Q: The target is the bacterial arsenate-mycothiol transferase ArsC2: MKKRVLFLCTGNSCRSQMGEGLLRHQFGDHFEALSAGSKPSGYVHPKAIEAMAELGIDISDYRSKSINEYVPPAGEQPDLVISVCDSAAEECPTFPGKVERIHIPFDDPAHAEGTEEEIMAVFRRVRDEIKAMVEERFGE

The starting binder is a nanobody, numbered sequentially along its chain: QVQLQESGGGLVQAGGSLRLSCAASGSVSSLDYMGWYRQAPGKQREFVAISRDSFTLAAGSVKGRFTISRDNAKNTVYLQMNSLEPEDTAVYYCNVFQGRDGYWGQGTQVTVSA

Backbone model:
């Protein structure tokens, strides 16, 4: 029985999708990786897809979806929610059962400014920070 | 501001092929993403393929059957769709991402009959 870990951000397009992909890739034998948004954008950001593809991880089939899909009776709740931005922590719904919550914020790479290459570098940095967090927290 | 016009959709029998085109008006560079998404009735829009510079990626469900390519001189992206299946039936949307901005076409219908 795998512990269900959900990454939560606002749009479910960048940080939470990368978190889901990284956890599933590295520790999917032990954890069920999930993600959602408080205000889903409806798509996965192409720079997140490219950044993850550079690590050999394909997230192009992932969906941007509402956290409410994981609130009973609509769906099965997670065991742990990791909110990866401040607004997602505030907007996380109440679950009827026991759900652990932790808040580990990362910069929003979708709001990065500069040339396309400078913006892509922010996506890679945030990806690598999330990767390090996933390894530290789940790599016992 | 970018405007997108898809073309090349239609009705095709299973196992057949179609080539979709999407012409972009406005300023689009080879460093911008151009790509394709699709939406079947009653389903959420899903990723199909994307291209930026030398990077390309197709969704696992269409990998090996669909190929994305670009003509940067014409600001046009193509989707070559081979070995079509009824499950590929959808409206296909072209899109461009520039930084934070996403631009979408009106879509072209692809219908694959058994």
């Amino acid at each position: 029985m795998k512990k269900r870990v959900l990454f939560l951000c606002t749009g479910n397009s960048c940080r939470s999708q990368m978190g889901e992909g990284l956890l599933r890739h590295q520790f999917g034998d032990h954890f069920e990786a999930l993600s959602a948004g408080s205000k889903p954008s409806g798509y996965v950001h192409p720079k997140a897809i490219e950044a993850m593809a550079e690590l050999g991880i394909d997230i192009s089939d992932y969906r941007s979806k509402s956290i409410n899909e994981y609130v009973p009776p609509a769906g099965e709740q997670p065991d742990l929610v990791i909110s990866v931005c401040d607004s997602a922590a505030e907007e996380c719904p109440t679950f009827p059962g026991k759900v652990e919550r932790i808040h580990i914020p990362f910069d929003d790479p979708a709001h990065a400014e500069g040339t396309e290459e400078e913006i892509m570098a922010v996506f890679r940095r945030v990806r690598d920070e999330i990767k390090a967090m996933v390894e530290e927290r789940f790599g016992e | 501001q970018v405007q997108l016009q898809e073309s090349g959709g239609g009705l095709v029998q299973a196992g057949g092929s179609l080539r979709l085109s999407c012409a972009a008006s406005g300023s689009v560079s080879s460093l911008d993403y151009m790509g394709w998404y699709r939406q079947a009735p009653g389903k959420q829009r899903e990723f199909v393929a994307i291209s930026r510079d030398s990077f390309t990626l197709a969704a696992g469900s269409v990998k090996g059957r669909f190929t994305i390519s670009r003509d940067n001189a014409k600001n046009t992206v193509y989707l070559q769709m081979n070995s079509l299946e009824p499950e590929d039936t959808a409206v296909y949307y072209c899109n461009v991402f520039q930084g934070r901005d996403g631009y979408w076409g009106q879509g072209t219908q692809v219908t694959v009959s058994a």

A: Every structure here, and every gain, loss or lack of change in binding, is a computational estimate rather than a measurement.

Q: What does Y33W do in the binder's CDR1?

A: Predicted affinity stays about the same. Tyrosine lies against the target's P46, K47 and E50 and hydrogen-bonds to E50. Tryptophan gives up that bond and P46 but reaches E116 and M120, while binder Y37 picks up target Y43 and V44. Gains and losses may cancel, and the starting design remains the template.

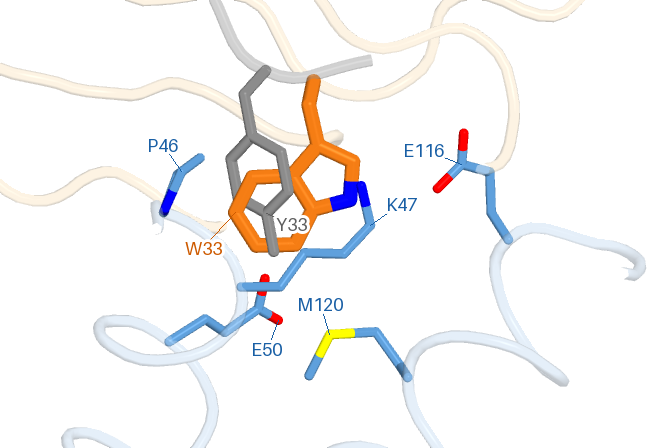
Y33W is shown with target P46, K47, E50, E116 and M120, the old side chain in gray, the new in orange and the target's residues in blue. Each close-up shows one of several predicted models, with close polar atoms joined by dashes; the text follows the consensus of the predictions, so the two can differ.

Q: And Y33F together with R100Y in CDR3?

A: Computed binding is essentially unchanged, so neither swap is kept. F33 retains tyrosine's packing but lacks the hydroxyl that bonds to target E50. Where R100 touches target H111, Y100 meets C14, H45, P109, A110 and F123, with a backbone hydrogen bond to H45. Binder D32 also gains a salt bridge to target K47. These additions could be masking a cost at position 33.

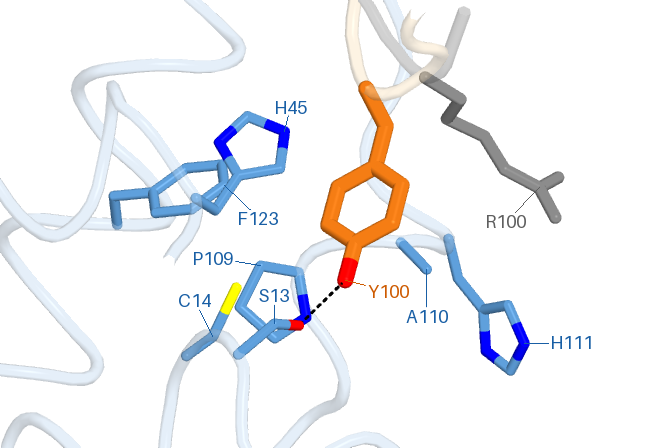
R100Y is shown with target S13, C14, H45, P109, A110, H111 and F123.

Q: What about L31R in CDR1?

A: This mutant is far less likely to bind, by the model. Leucine rests against target E116, so a positive charge might seem a natural partner, yet with arginine the binder has no reliable placement. The contacts don't explain why.

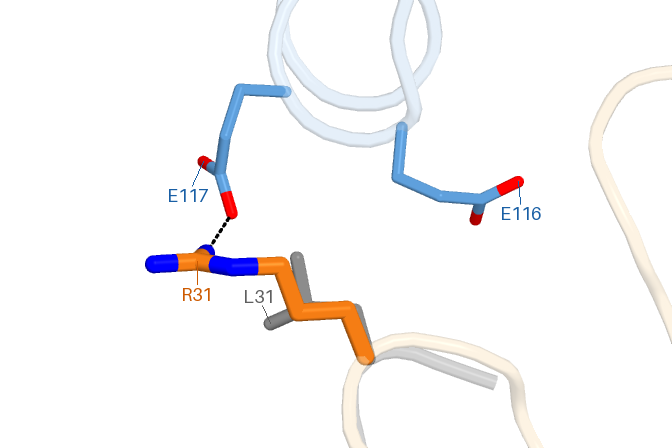
L31R is shown with target E116 and E117.

Q: How does R52Y/G99N, in CDR2 and CDR3, fare?

A: Predicted affinity decreases sharply. In the template, R52 forms salt bridges with target E50 and E117, and G99 makes a backbone hydrogen bond to E116. Tyrosine cannot supply the charge, and asparagine adds bulk where there was no side chain. No dependable pose emerges, and either swap could be responsible.

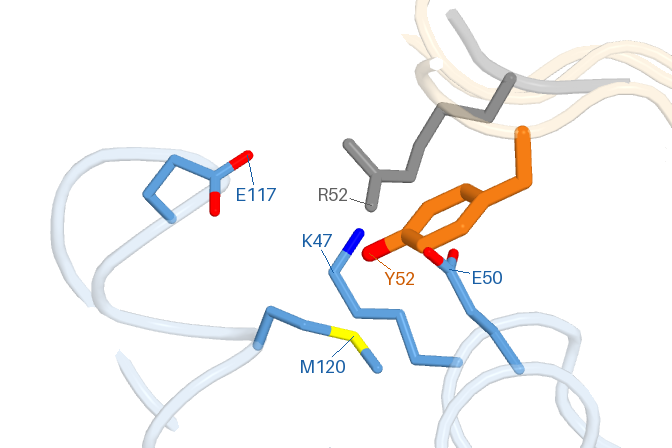
R52Y, laid onto the earlier design's pose, is shown with target K47, E50, E117 and M120.

Q: What happens with F97Q/R100G, both in CDR3?

A: The pair is predicted to destabilize the complex severely, leaving its arrangement uncertain. It removes the ring that covers target Y43 and P46 and the long side chain that meets H111. Losing that surface is a plausible cause, though the two effects can't be separated.

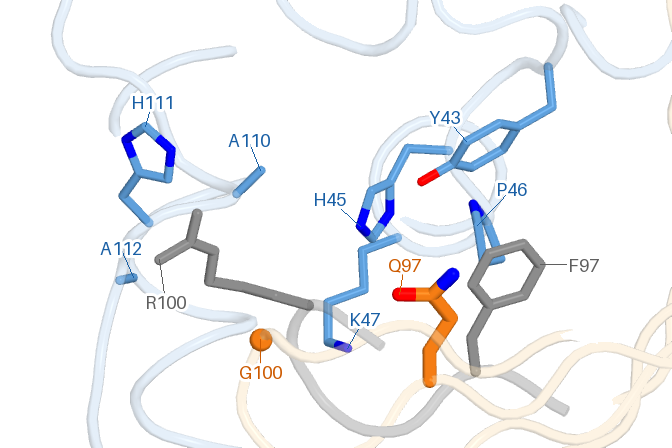
F97Q/R100G is shown with target Y43, H45, P46, K47, A110, H111 and A112.

Q: D32E/R52K preserves both charges. What is the result?

A: Computed binding goes down steeply, with no trustworthy pose. Binder D32 already sits near the like-charged target E116, and a longer acid might worsen the repulsion. Lysine also lacks the broad guanidinium group with which R52 spans target E50 and E117. Preserving charge is apparently not enough in at least one of these places.

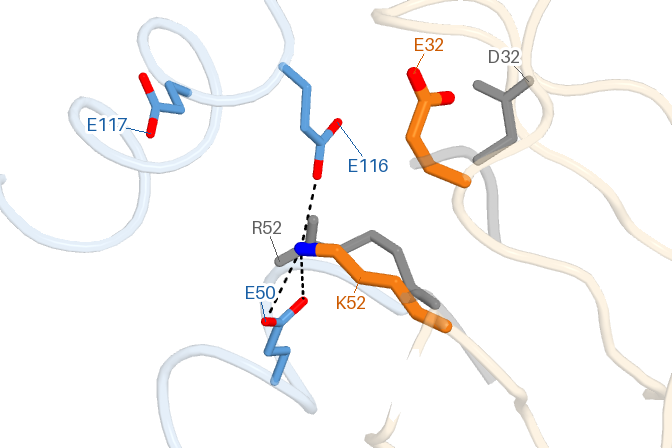
D32E/R52K is shown with target E50, E116 and E117.

Q: What about S54G in CDR2?

A: It is expected to enhance affinity, and this mutant becomes the template. Neither serine nor glycine touches the target consistently, so contacts don't account for the gain. Glycine may let the loop adopt a more comfortable backbone shape.

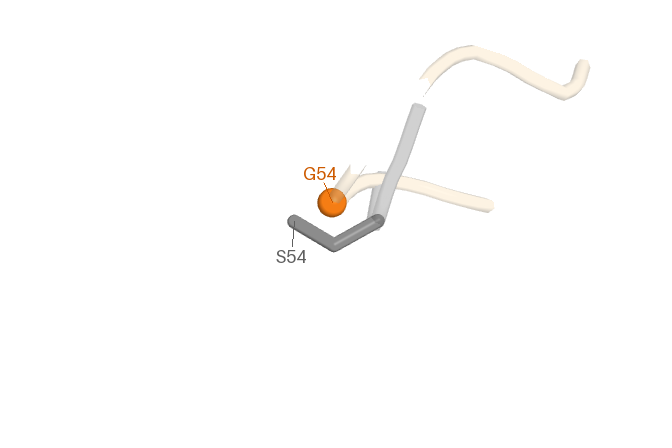
S54G is shown, with no target residue close enough to be drawn.

Q: And F97S on that template?

A: Predicted affinity falls a long way, and the binder finds no convincing position. F97 here lies against target H45 and P46, ring-shaped side chains that suit an aromatic partner. Small, polar serine probably leaves them uncovered, and this time the loss belongs to position 97 alone.

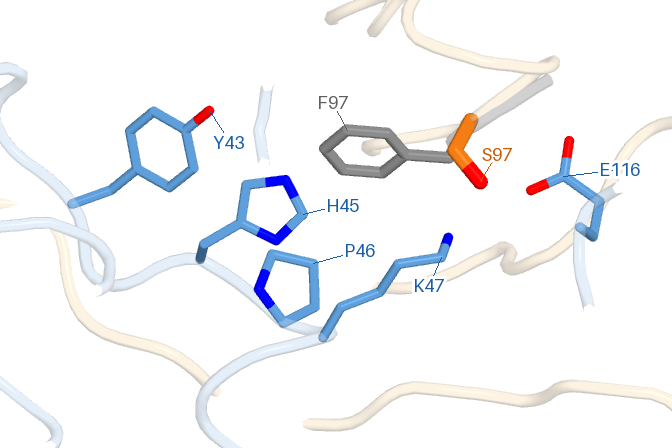
F97S is shown with target Y43, H45, P46, K47 and E116.

Q: How about F97R/R100N?

A: By the model, the mutant is much less likely to bind, and its pose is unresolved. Arginine puts a flexible, charged chain where phenylalanine meets target H45 and P46. Asparagine cannot keep the salt bridge that R100 makes with target E113 in this template, and may fall short of H111. Both swaps could contribute.

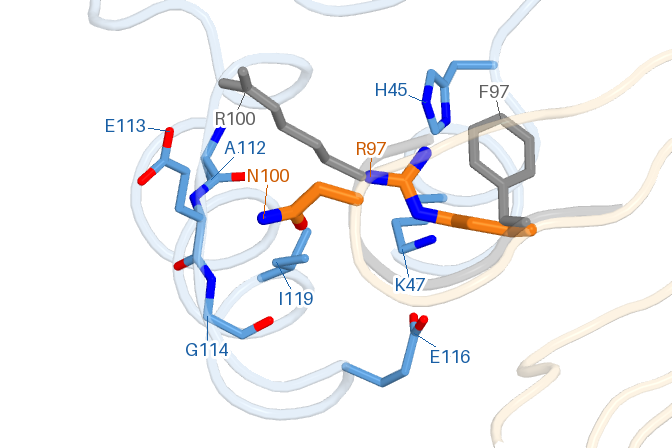
F97R/R100N, laid onto the earlier design's pose, is shown with target H45, K47, A112, E113, G114, E116 and I119.

Q: What does R52W do?

A: It is expected to reduce affinity greatly, and no clear binding geometry remains. Tryptophan would remove the repulsion between binder R52 and target R124, but it also sacrifices the salt bridge to E50. Together with the mutants carrying tyrosine or lysine here, this suggests that arginine's charge and shape both matter.

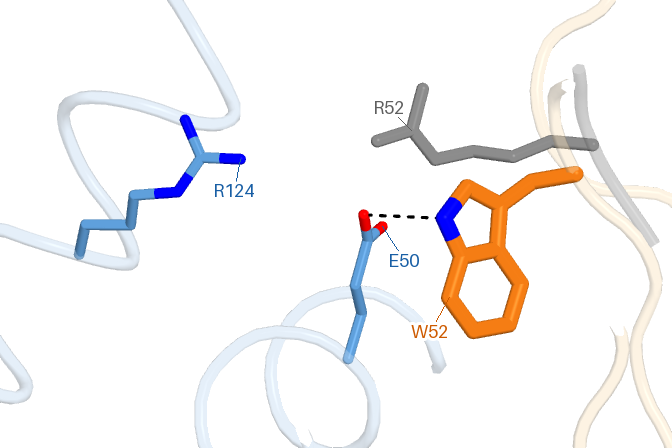
R52W is shown with target E50 and R124.

Q: And G99A in CDR3?

A: Computed binding goes up, making this the new template. The backbone hydrogen bond at position 99 moves from target E116 to H45. Binder Q44 gains contact with target R63, while binder F47 loses target I49 and R100 loses its bridge to E113. That exchange doesn't clearly explain the gain, but the added methyl may steady the loop.

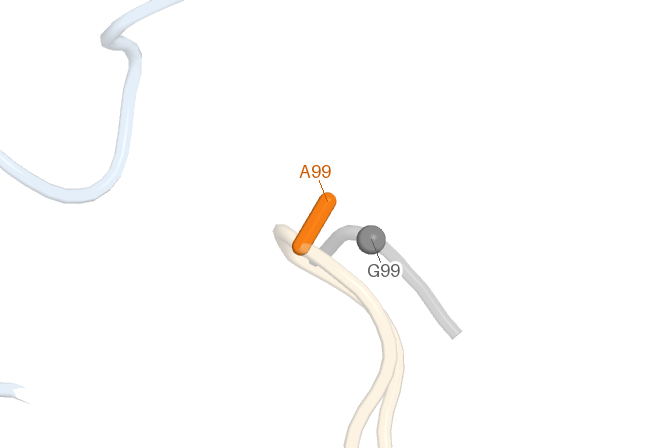
G99A is shown with the old binder laid onto the new pose and no target residue close enough to be drawn.

Q: What about Y33F by itself, on this template?

A: It is predicted to destabilize the complex strongly, and the binder can't be placed with confidence. Phenylalanine has the ring to cover target P46 and K47 but cannot hydrogen-bond to E50. The bond seems important here, although Y33W and Y33F/R100Y do without it on the starting design, perhaps because they gain other contacts.

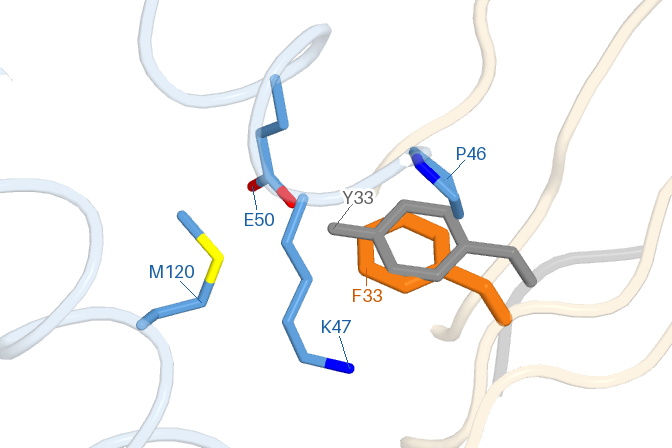
Y33F is shown with target P46, K47, E50 and M120.

Q: How does L31H/R100Y turn out?

A: Predicted affinity decreases. H31 touches target E116 as leucine does. Y100 stays against target H111 but trades arginine's hydrogen bond to that residue for one to the A112 backbone. It lacks the broad contacts it has in Y33F/R100Y, and neither swap can be singled out as the cause.

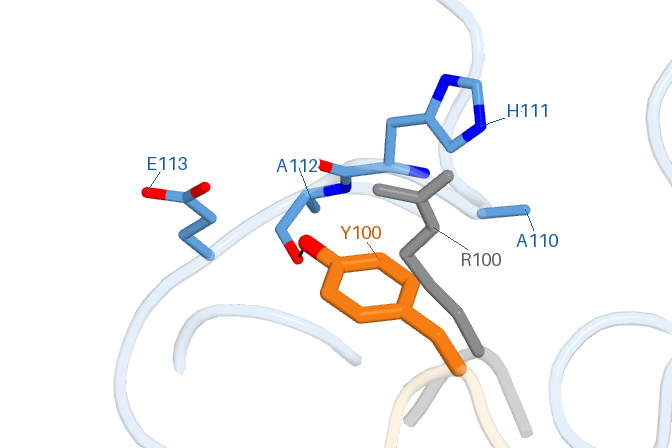
R100Y is shown with target A110, H111, A112 and E113.

Q: What of I50A/F55L, both in CDR2?

A: This mutant is far more likely to bind, by the model, and takes over as the template. A50 only grazes target P46, which isoleucine leans on, and L55 keeps phenylalanine's contact with target E50 but not A53. The pose shifts: binder Y37 meets target Y43 and hydrogen-bonds to the V44 backbone, binder F47 regains target I49, and binder Q44 loses its bond to target R63. Smaller side chains may let the framework settle in better, but the credit belongs to the pair.

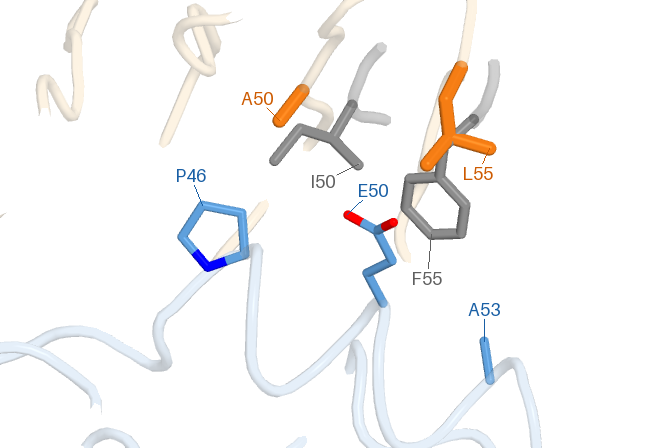
I50A/F55L is shown with target P46, E50 and A53.

Q: And L57T in CDR2 with A99L?

A: Computed binding drops substantially. L57 lies across target P46, I49 and E50, whereas the shorter, more polar threonine just brushes I49. L99 keeps the backbone bond to target E116 that A99 makes in this template, and adds packing against T115, E116 and I119. The lost hydrophobic cover at 57 may outweigh that, or L99 may itself crowd the loop.

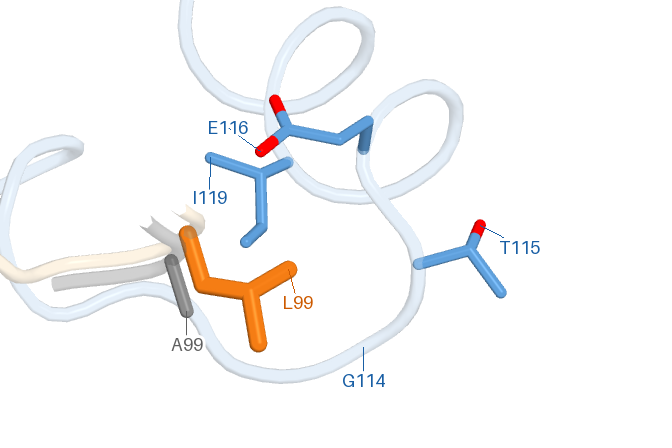
A99L is shown with target G114, T115, E116 and I119.

Q: What does A50S do?

A: The swap is expected to reduce affinity. Alanine's contact with target P46 is already faint, and serine has no lasting contact at all. A hydroxyl with no partner on the target may be costly beside this nonpolar patch.

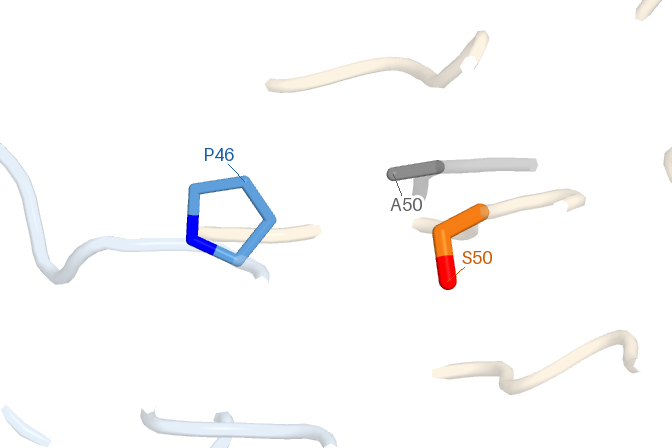
A50S is shown with target P46.

Q: What about F97H?

A: Predicted affinity goes down. Histidine touches the same target Y43, H45 and P46 as phenylalanine, and binder Q44 even gains contacts with target K65 and E69. A ring seems to preserve the pose where glutamine, serine and arginine do not, but this smaller, more polar one probably suits the patch less well.

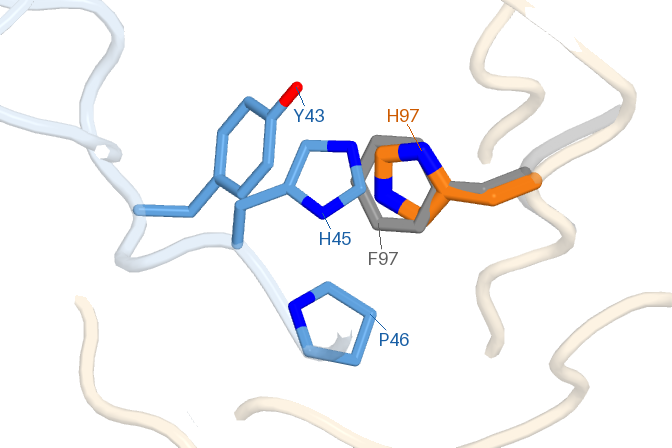
F97H is shown with target Y43, H45 and P46.

Q: And L57F?

A: It is predicted to destabilize the complex greatly. Phenylalanine keeps only target E50, losing leucine's contacts with P46 and I49. The rigid, flat ring probably cannot fit where the branched chain does, so hydrophobicity alone seems insufficient.

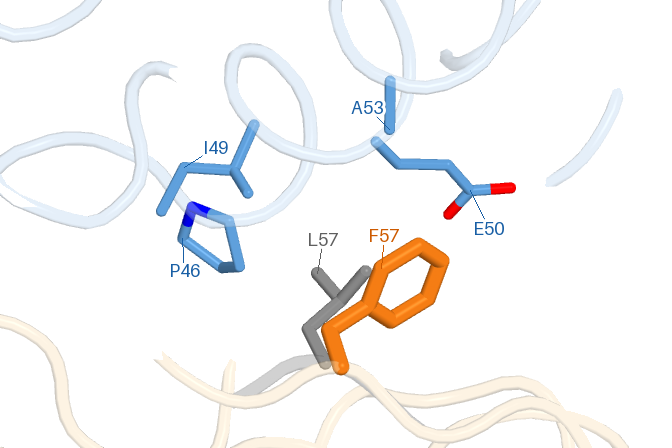
L57F is shown with target P46, I49, E50 and A53.

Q: Which design is best overall?

A: The one carrying I50A/S54G/F55L/G99A, which has a confidently modelled interface and much higher predicted affinity than the start: QVQLQESGGGLVQAGGSLRLSCAASGSVSSLDYMGWYRQAPGKQREFVAASRDGLTLAAGSVKGRFTISRDNAKNTVYLQMNSLEPEDTAVYYCNVFQARDGYWGQGTQVTVSA

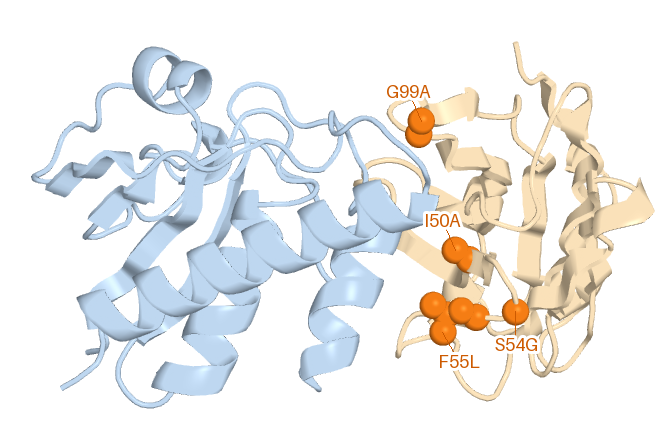
The whole final complex is shown with the target in pale blue, the binder in pale orange and the side chains that differ from the start as orange spheres.

Q: What does this target want from a binder?

A: The predictions favor well-fitted hydrophobic cover for the target's Y43, H45, P46 and I49, supplied by a nonpolar aromatic ring at binder position 97 and leucine at 57. Framework Y37, F47 and W104 add to that cover, and binder G60 and S61 hydrogen-bond to target D61, though none of these is tested by a swap.

For the target's acidic residues, they favor arginine at binder 52, bridging E50 and E117, and tyrosine at 33, bonding to E50. Binder R100 meets target H111 and E113, but its role is never isolated. Small side chains do well nearby: glycine at 54, alanine at 99, and alanine at 50 paired with leucine at 55.

They argue against polar replacements at binder 97, serine at 50, phenylalanine at 57, arginine at 31, replacing R52, and removing the Y33 hydroxyl without compensation. Extra contacts alone do not guarantee higher predicted affinity, and the largest computed gain comes from making two side chains smaller.